Researcher: The target is an MmcQ/YjbR family DNA-binding protein from Leucobacter triazinivorans, with this sequence: MLVSDTLHSPRCANEPFDRAFRTDTLRRPAVTPHPPLVAAVDENWLQQAADRLPGAVLTRKPEWEALTLTVGGRLFGMYGADNLGRLILTMKGDPLENEALRQEFAEIVPGYYANKQHWNSVLLERATFSAERLGEMLEESYTLVFGRLTKKLQAELRDSR

The starting design is a 63-residue minibinder: NKKEKLEAFKKYIQTPEGKEAFREYLKNPPGFDPISKYSDDDDLQEPLIDALKELAKELKAEQ

Structure prediction before any mutation:
Amino acid sequence: MLVSDTLHSPRCANEPFDRAFRTDTLRRPAVTPHPPLVAAVDENWLQQAADRLPGAVLTRKPEWEALTLTVGGRLFGMYGADNLGRLILTMKGDPLENEALRQEFAEIVPGYYANKQHWNSVLLERATFSAERLGEMLEESYTLVFGRLTKKLQAELRDSR
Amino acid sequence: NKKEKLEAFKKYIQTPEGKEAFREYLKNPPGFDPISKYSDDDDLQEPLIDALKELAKELKAEQ
Repeated sequence: MLVSDTLHSPRCANEPFDRAFRTDTLRRPAVTPHPPLVAAVDENWLQQAADRLPGAVLTRKPEWEALTLTVGGRLFGMYGADNLGRLILTMKGDPLENEALRQEFAEIVPGYYANKQHWNSVLLERATFSAERLGEMLEESYTLVFGRLTKKLQAELRDSR
Repeated sequence: NKKEKLEAFKKYIQTPEGKEAFREYLKNPPGFDPISKYSDDDDLQEPLIDALKELAKELKAEQ
């Protein structure tokens, strides 16, 4: 009686456990996708992004129903709804890279209210790539706009907070 | 030249043709960008954005 209890310790656990885990794991995705960017990208996220970029300023622009990001008085980001009420973030990019992004992501479209070669808009309600990836795009936009400033202003902005 | 282009744009968007083109532009169709010819600058132009936002308000009020 006692020996059967010890020897009966659970060879059954090996078979059902292994089969169930492998089958479920292989056939069902276990990874939760990124939340839509609209859930993560708000005014606070934009302010944190601006805080990391020398001379960047986030401003509420009620007349545009938008938040704007500027450096040296020039726009590098615009956050707001398009004419259909879809929330977008519009950013500058290299024209070839902008085209490649639009081919890769359906949620990246030519920039609203902007030069369509140099600016893209990200449809934040549809986009599910990471907020980190969006931050990298915004940093690139900043870099392009910052680079168009005079060398004197660039130096002043690098020295200031 | 920027001042001249902005004034040409403002005149254009007040025409029936300009308003119709702007309604089509807001649908964001591939390959259609009627406002790009009014800009030589690859940066966002605040006065152009102001004019477009004002036109959008006018078109909404006409409905």

How does it sit?

Modeller: Nothing here is measured in a lab; both the structures and the effects are computed predictions. The binder uses its second and third helices and the loop between them. Its acidic Asp41, Asp42 and Asp43 face the target's basic Arg74, Lys92 and Arg148. Further along the third helix, binder Glu46 pairs with target Lys61, while binder Ile49, Asp50 and Lys53 meet target Trp64. Target Tyr113 lies among binder Leu26, Ile35, Leu52 and Lys53.

Researcher: What does P30D+Q45M do?

Modeller: It is predicted to be very helpful, and becomes the incumbent, the design to beat. Neither original residue has a steady contact. In a shifted pose, the binder's loop residue Asp30 forms a salt bridge with target Arg86 and rests against Val109. On the third helix, Met45 settles among target Leu75, Met78, Ala114 and Trp119, a hydrophobic patch suited to its flexible, nonpolar chain. Either mutation could account for the gain.

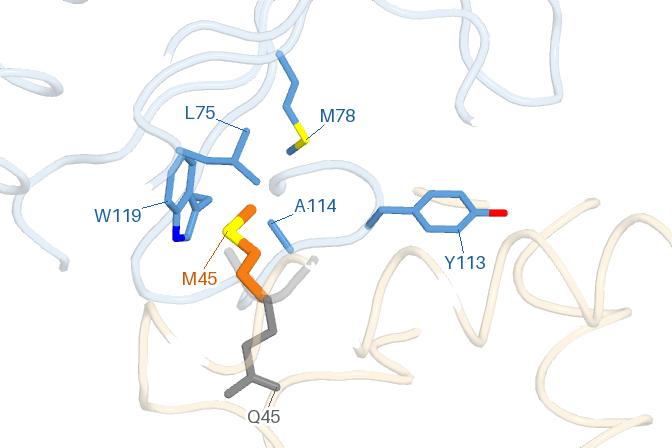
Q45M beside target Leu75, Met78, Ala114 and Trp119, with the old side chain gray, the new one orange and target residues blue. These views use one predicted model apiece and draw its polar contacts as dashes; a bond that most other predictions lack is treated as absent in the text.

Researcher: And P29Q+I49T on that incumbent?

Modeller: The prediction is very harmful. The binder's loop residue Pro29 lies against target Leu84 and Tyr112, whereas glutamine finds no stable partner. Thr49 gains a hydrogen bond to target Tyr113's backbone but loses isoleucine's reach to Met78. Binder Asp30 also loses its salt bridge, perhaps because proline helps shape the loop.

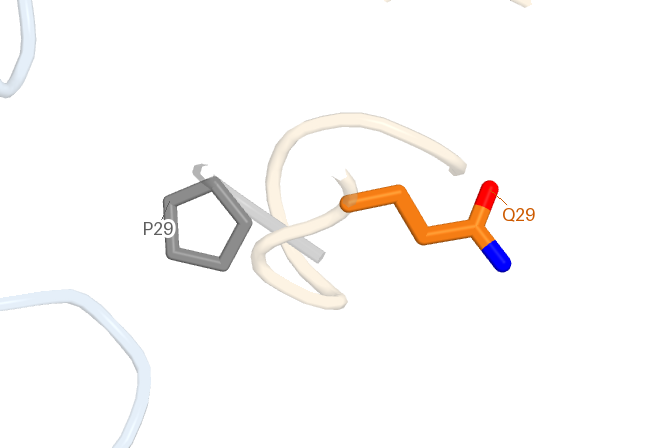
P29Q, with the old binder laid onto the new pose and no target residue close enough to draw.

Researcher: How about D30P+S39Q+M45K?

Modeller: This variant is predicted to be strongly harmful. Pro30 gives up the bridge to target Arg86. Lys45 abandons the hydrophobic patch and puts positive charge near target Arg74, where repulsion is likely. Gln39, like the serine, only grazes the target, and the pose shifts.

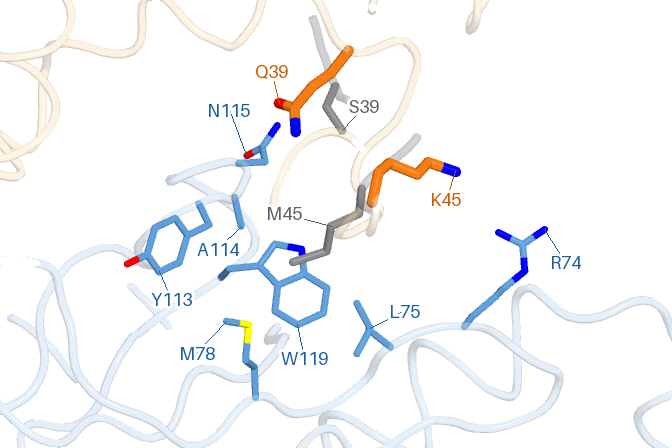
M45K and S39Q with target Arg74, Leu75, Met78, Asn115 and Trp119.

Researcher: What happens with Y25F+D43G+I49N?

Modeller: Together they are predicted to be very harmful. Phe25, on the second helix, keeps its ring contacts but lacks the hydroxyl that bonds to target Tyr113's backbone. Gly43 cannot pair with target Arg74, though binder Asp42 takes that up. Polar Asn49 loses target Trp64 and Met78. Any of these losses could matter.

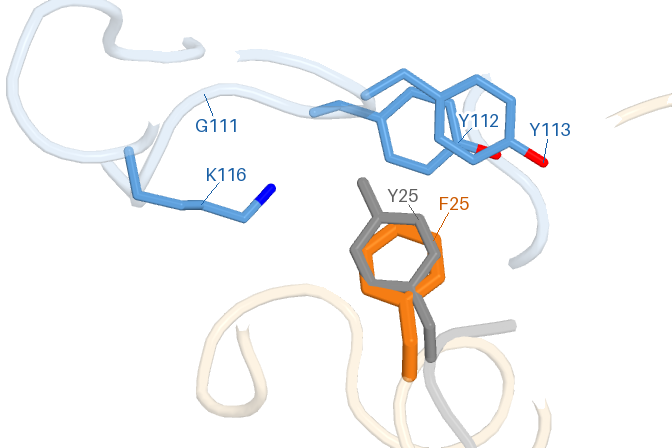
Y25F beside target Tyr112, Tyr113 and Lys116.

Researcher: What about K27I+D50L?

Modeller: The pair is predicted to be severely harmful. Binder position 27 merely brushes target Leu84 either way. Leu50 still leans on target Trp64 but cannot accept aspartate's hydrogen bond, which is the likelier cause.

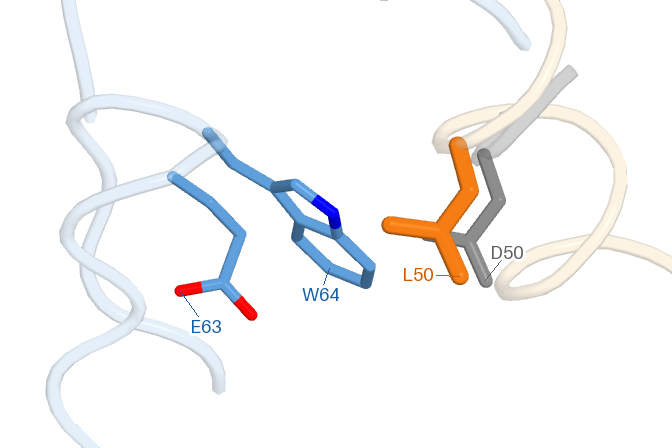
D50L beside target Glu63 and Trp64.

Researcher: And I35W+D50F?

Modeller: That is predicted to be harmful. The binder's loop residue Ile35 fits against target Tyr113 and Ala114, while the bulkier tryptophan holds no steady contact. Phe50 loses the hydrogen bond and scarcely meets target Trp64, so larger rings bring no extra packing here.

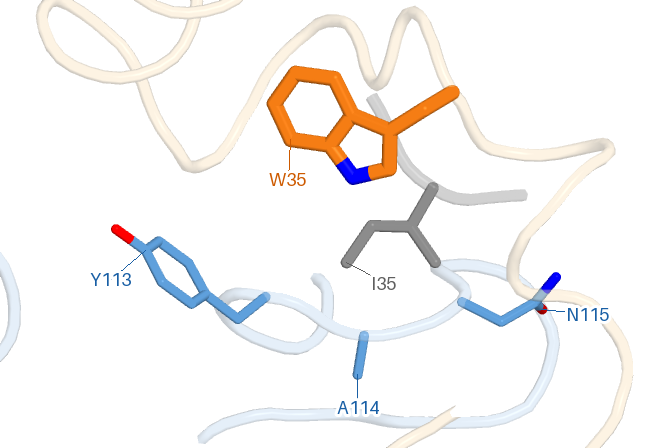
I35W near target Tyr113, Ala114 and Asn115.

Researcher: How does D30P+M45L fare?

Modeller: It comes out harmful in the prediction. Branched Leu45 keeps target Leu75, Ala114 and Trp119 but misses Met78, and Pro30 drops the bridge to target Arg86. Since leucine preserves most of the packing, the missing bridge may be the greater cost.

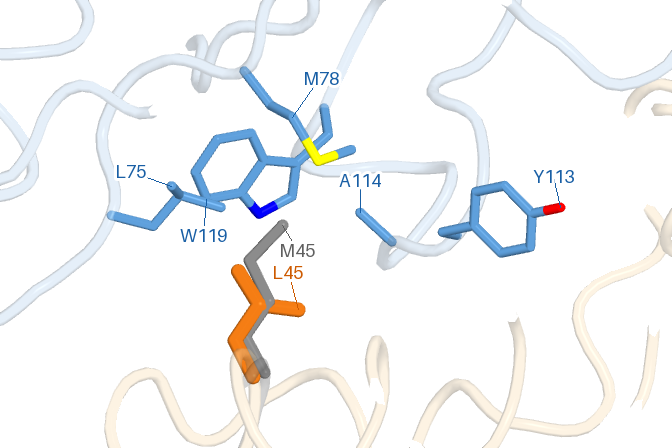
M45L among target Leu75, Met78, Ala114 and Trp119.

Researcher: What does K27L+D30A+D33S do?

Modeller: The predicted effect is very harmful. Ala30 loses target Arg86 and Val109, and Leu27 loses only a faint touch. In the loop, Ser33 adds a hydrogen bond to target Ala114's backbone, apparently too little to compensate. With alanine accompanying a setback as proline does, the acid at binder position 30 looks valuable.

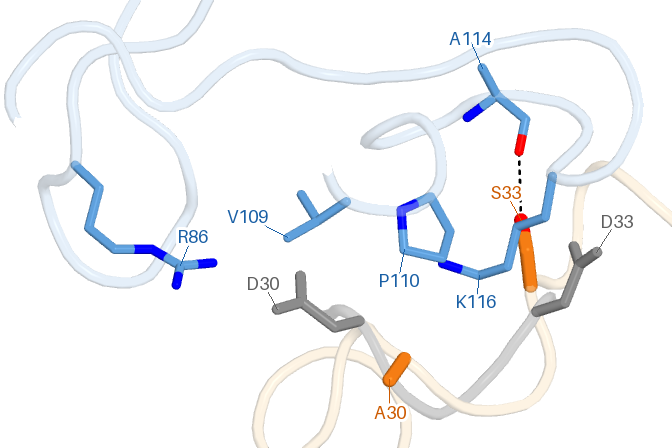
D30A and D33S with target Arg86, Val109, Ala114 and Lys116.

Researcher: And S36Y+D50Y?

Modeller: These are predicted to be harmful. The binder's loop position 36 stays marginal. Tyr50 hydrogen-bonds to target Lys61 and Glu63 and rests on Trp64, but no longer bonds to that ring. Binder Ile35 also loses target Tyr113, and binder Ile49 loses target Met78. The new bonds seem a poor trade.

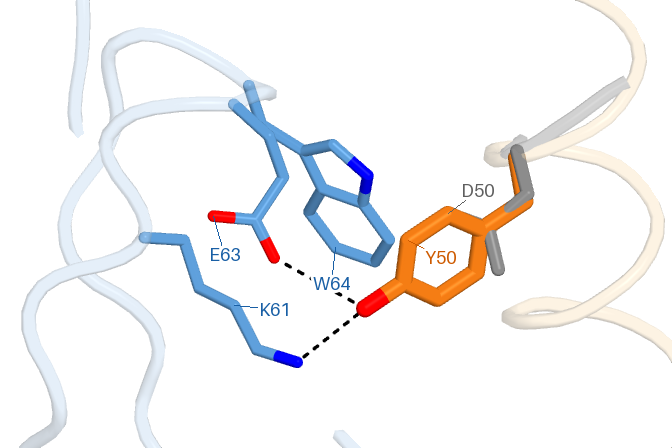
D50Y with target Lys61, Glu63 and Trp64.

Researcher: What is the call on F22Y+D50G?

Modeller: Harmful, according to the prediction. Tyr22, on the second helix, keeps its contact with target Tyr113 and adds a hydrogen bond. Gly50 leaves target Trp64 almost untouched, and glycine tends to destabilize helices, so any benefit from tyrosine may be masked.

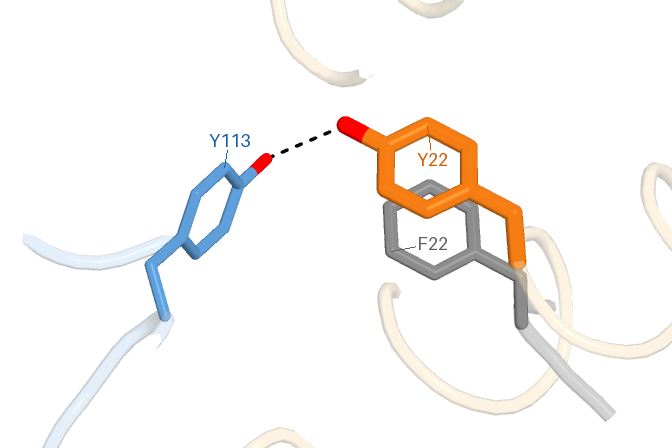
F22Y beside target Tyr113.

Researcher: How about L52M+K53M?

Modeller: This pair is predicted to be harmless, with no real gain, so the incumbent stays. On the third helix, Met52 keeps target Tyr113, and Met53 keeps both Trp64 and Tyr113. That suggests binder Lys53 contributes mainly through its hydrocarbon stem rather than its charge.

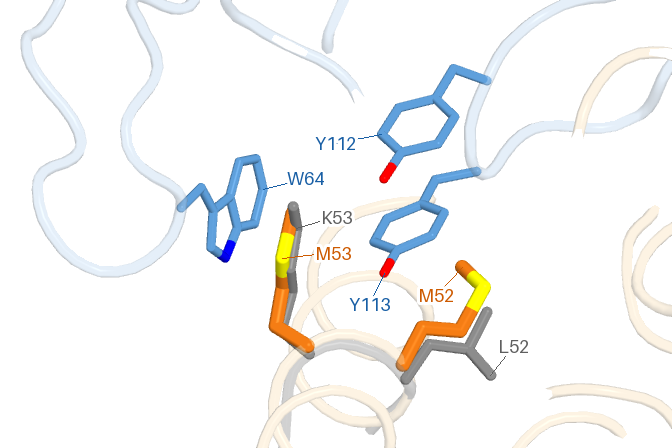
K53M and L52M with target Trp64, Tyr112 and Tyr113.

Researcher: And I35Y+K53R?

Modeller: The variant is predicted to be neutral and is not kept. Tyr35 and Arg53 preserve the old packing and add hydrogen bonds to the backbone of target Tyr113 and Trp64, respectively. Binder Tyr25, however, loses its packing against target Tyr113, so gains and losses may cancel.

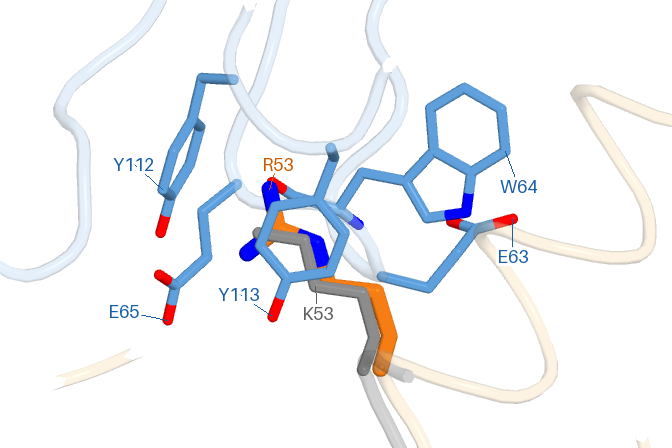
K53R near target Glu63, Trp64 and Tyr113.

Researcher: What happens with G18F+D43E?

Modeller: It is predicted to be helpful and takes over as incumbent. Glu43 keeps the salt bridge to target Arg74, and its longer chain also lies along the arginine. Phe18 has no steady target contact, though replacing glycine could firm up the second helix. Binder Tyr25 meanwhile trades packing on target Tyr112 and Tyr113 for Lys116. The credit cannot be divided.

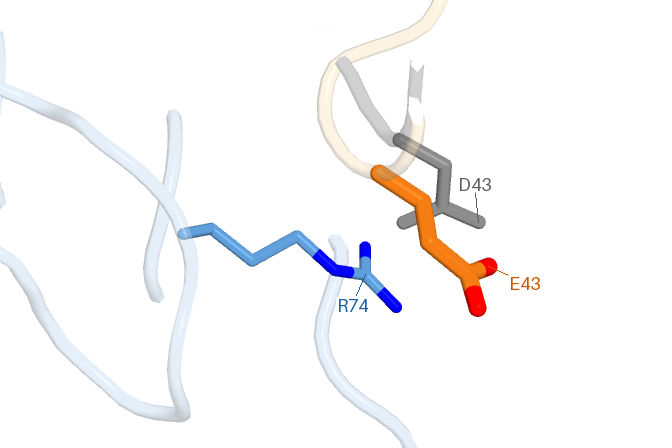
D43E beside target Arg74.

Researcher: What about K27N+D42E on that design?

Modeller: The change is predicted to be harmless but no improvement, leaving the incumbent in place. Glu42, at the start of the third helix, retains the bridges to target Lys92 and Arg148, so either acid seems to serve. Binder position 27 remains peripheral.

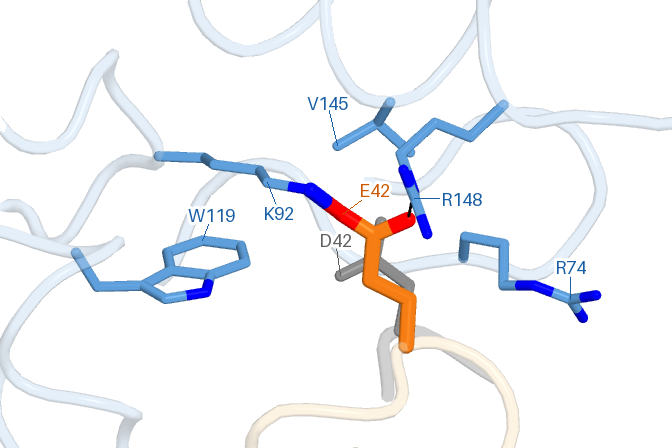
D42E with target Arg74, Lys92, Trp119 and Arg148.

Researcher: And D30P+A56E?

Modeller: The predictions make it very harmful. Glu56, late in the third helix, reaches target Tyr113 with a hydrogen bond that alanine cannot make. But Pro30 again loses target Arg86 and Val109, and neighbouring binder Pro29 loses target Tyr112. The loop's weakened hold probably dominates.

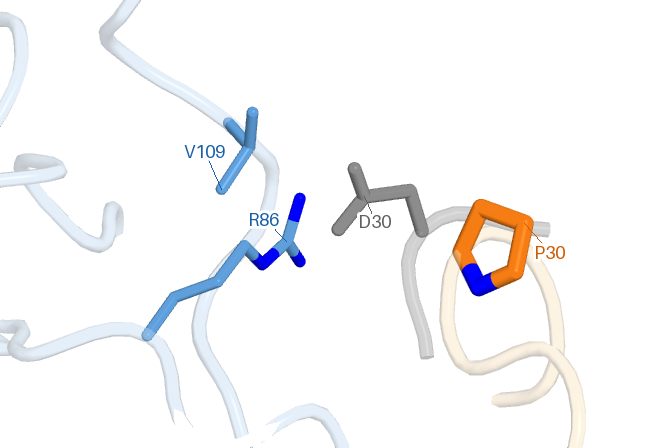
D30P beside target Arg86 and Val109.

Researcher: How does S39M+D40T+A56Q fare?

Modeller: It is predicted to be helpful and replaces the incumbent. In the loop, Met39 exchanges serine's hydrogen bond to target Asn115's backbone for packing against Ala114 and Asn115. Thr40, like the aspartate, hardly reaches the target. Gln56's amide hydrogen-bonds to target Asn83 and Tyr113. The added reach at binder positions 39 and 56 is a plausible explanation, though neither is isolated.

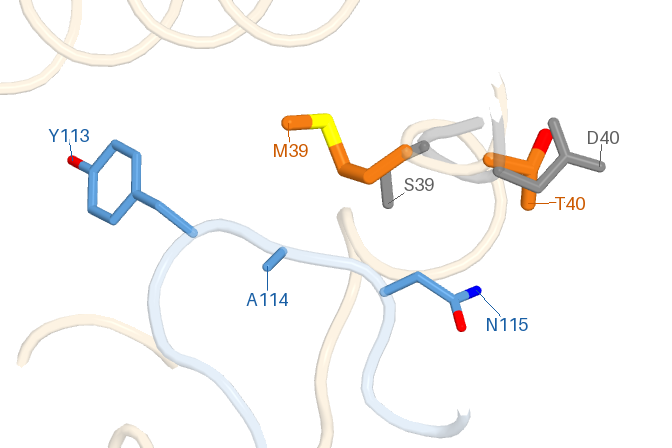
S39M and D40T near target Tyr113, Ala114 and Asn115.

Researcher: What does D50G+L52A+Q56H do from there?

Modeller: This combination is predicted to be strongly harmful. His56 preserves glutamine's hydrogen bonds, and Ala52 still meets target Tyr113, but binder Leu26 and Ile49 lose that ring. Gly50 removes a negative charge near target Glu63, yet also gives up the bond to Trp64. That loss and the smaller side chains probably loosen the third helix's fit.

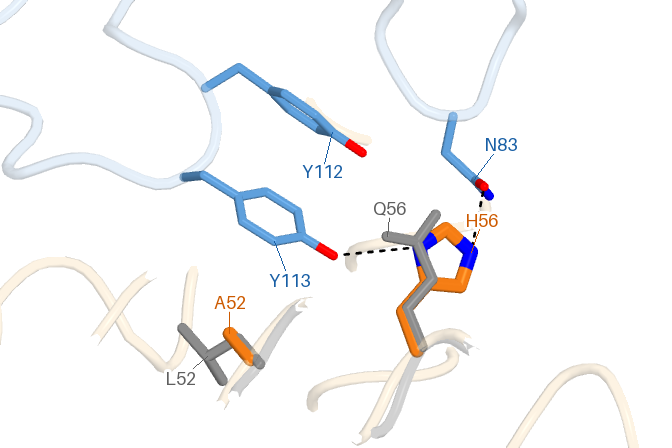
Q56H and L52A with target Asn83, Tyr112 and Tyr113.

Researcher: And D42Y+L52F?

Modeller: Here the predicted effect is very harmful. Tyr42 hydrogen-bonds to target Lys92 and lies against Arg148, but a neutral ring cannot form aspartate's salt bridges. Phe52 keeps target Tyr113 while binder Leu26 and Ile49 lose it, possibly through crowding.

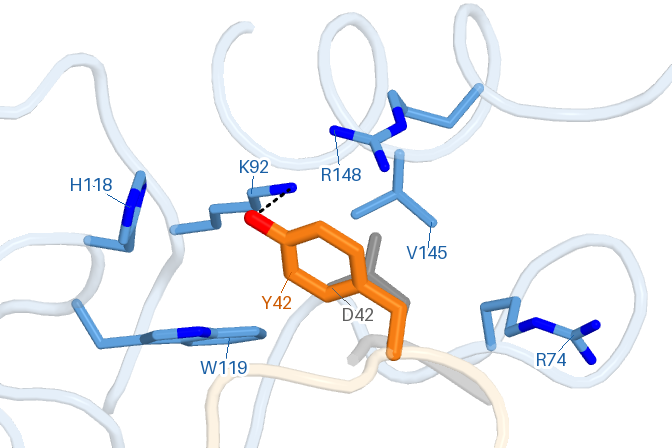
D42Y among target Arg74, Lys92, Trp119 and Arg148.

Researcher: What about D42L+L52Q?

Modeller: That is predicted to be severely harmful. The variant has no reliable pose, so its contacts cannot be read. On chemical grounds, leucine removes the acid facing target Lys92 and Arg148, and glutamine puts a polar group where leucine meets target Tyr113.

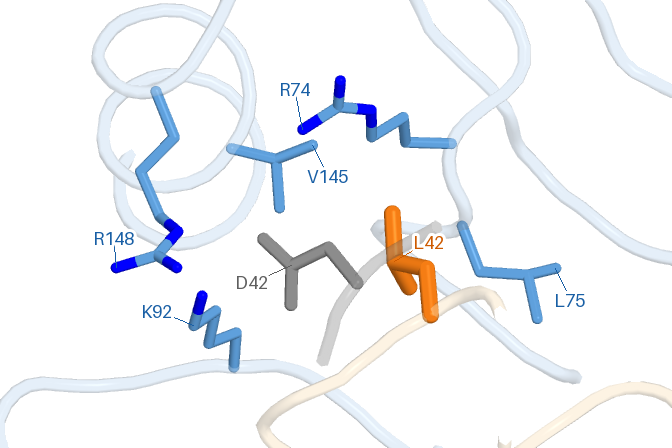
D42L, with the variant laid onto the earlier design's pose, near target Arg74, Lys92 and Arg148.

Researcher: Which design is best overall?

Modeller: The incumbent carrying G18F+P30D+S39M+D40T+D43E+Q45M+A56Q is predicted to be far better than the start, with a confidently modelled interface. Its sequence is: NKKEKLEAFKKYIQTPEFKEAFREYLKNPDGFDPISKYMTDDELMEPLIDALKELQKELKAEQ

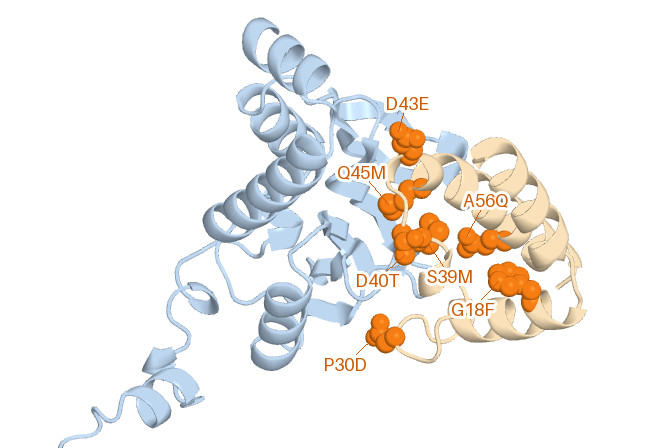
The whole final complex, with the target pale blue, the binder pale orange and the side chains that differ from the start as orange spheres.

Researcher: What does this target want from a binder?

Modeller: The predictions favor acids facing its basic residues: binder Asp30 at target Arg86, aspartate or glutamate at binder position 42 between target Lys92 and Arg148, and binder Glu43 at target Arg74. Binder Glu46 also pairs with target Lys61, though no variant probes it.

They also favor nonpolar packing, with binder Met45 in the patch around target Leu75 and Trp119, binder Ile49 spanning target Trp64, Met78 and Tyr113, and binder Pro29 against target Leu84 and Tyr112. Target Tyr113 is the hub, surrounded by binder Phe22, Tyr25, Leu26, Ile35, Leu52 and a long side chain at position 53. Binder Asp50 hydrogen-bonds to target Trp64, and every variant replacing it fares worse. Binder Met39 and Gln56 extend the interface.

The things to avoid, on these predictions, are neutral residues at binder positions 30 and 42, positive charge at 45, small polar residues at 49, tryptophan at 35, and new hydrogen bonds bought at the expense of existing salt bridges or packing. Because every variant combines mutations, each preference at a single position remains an inference.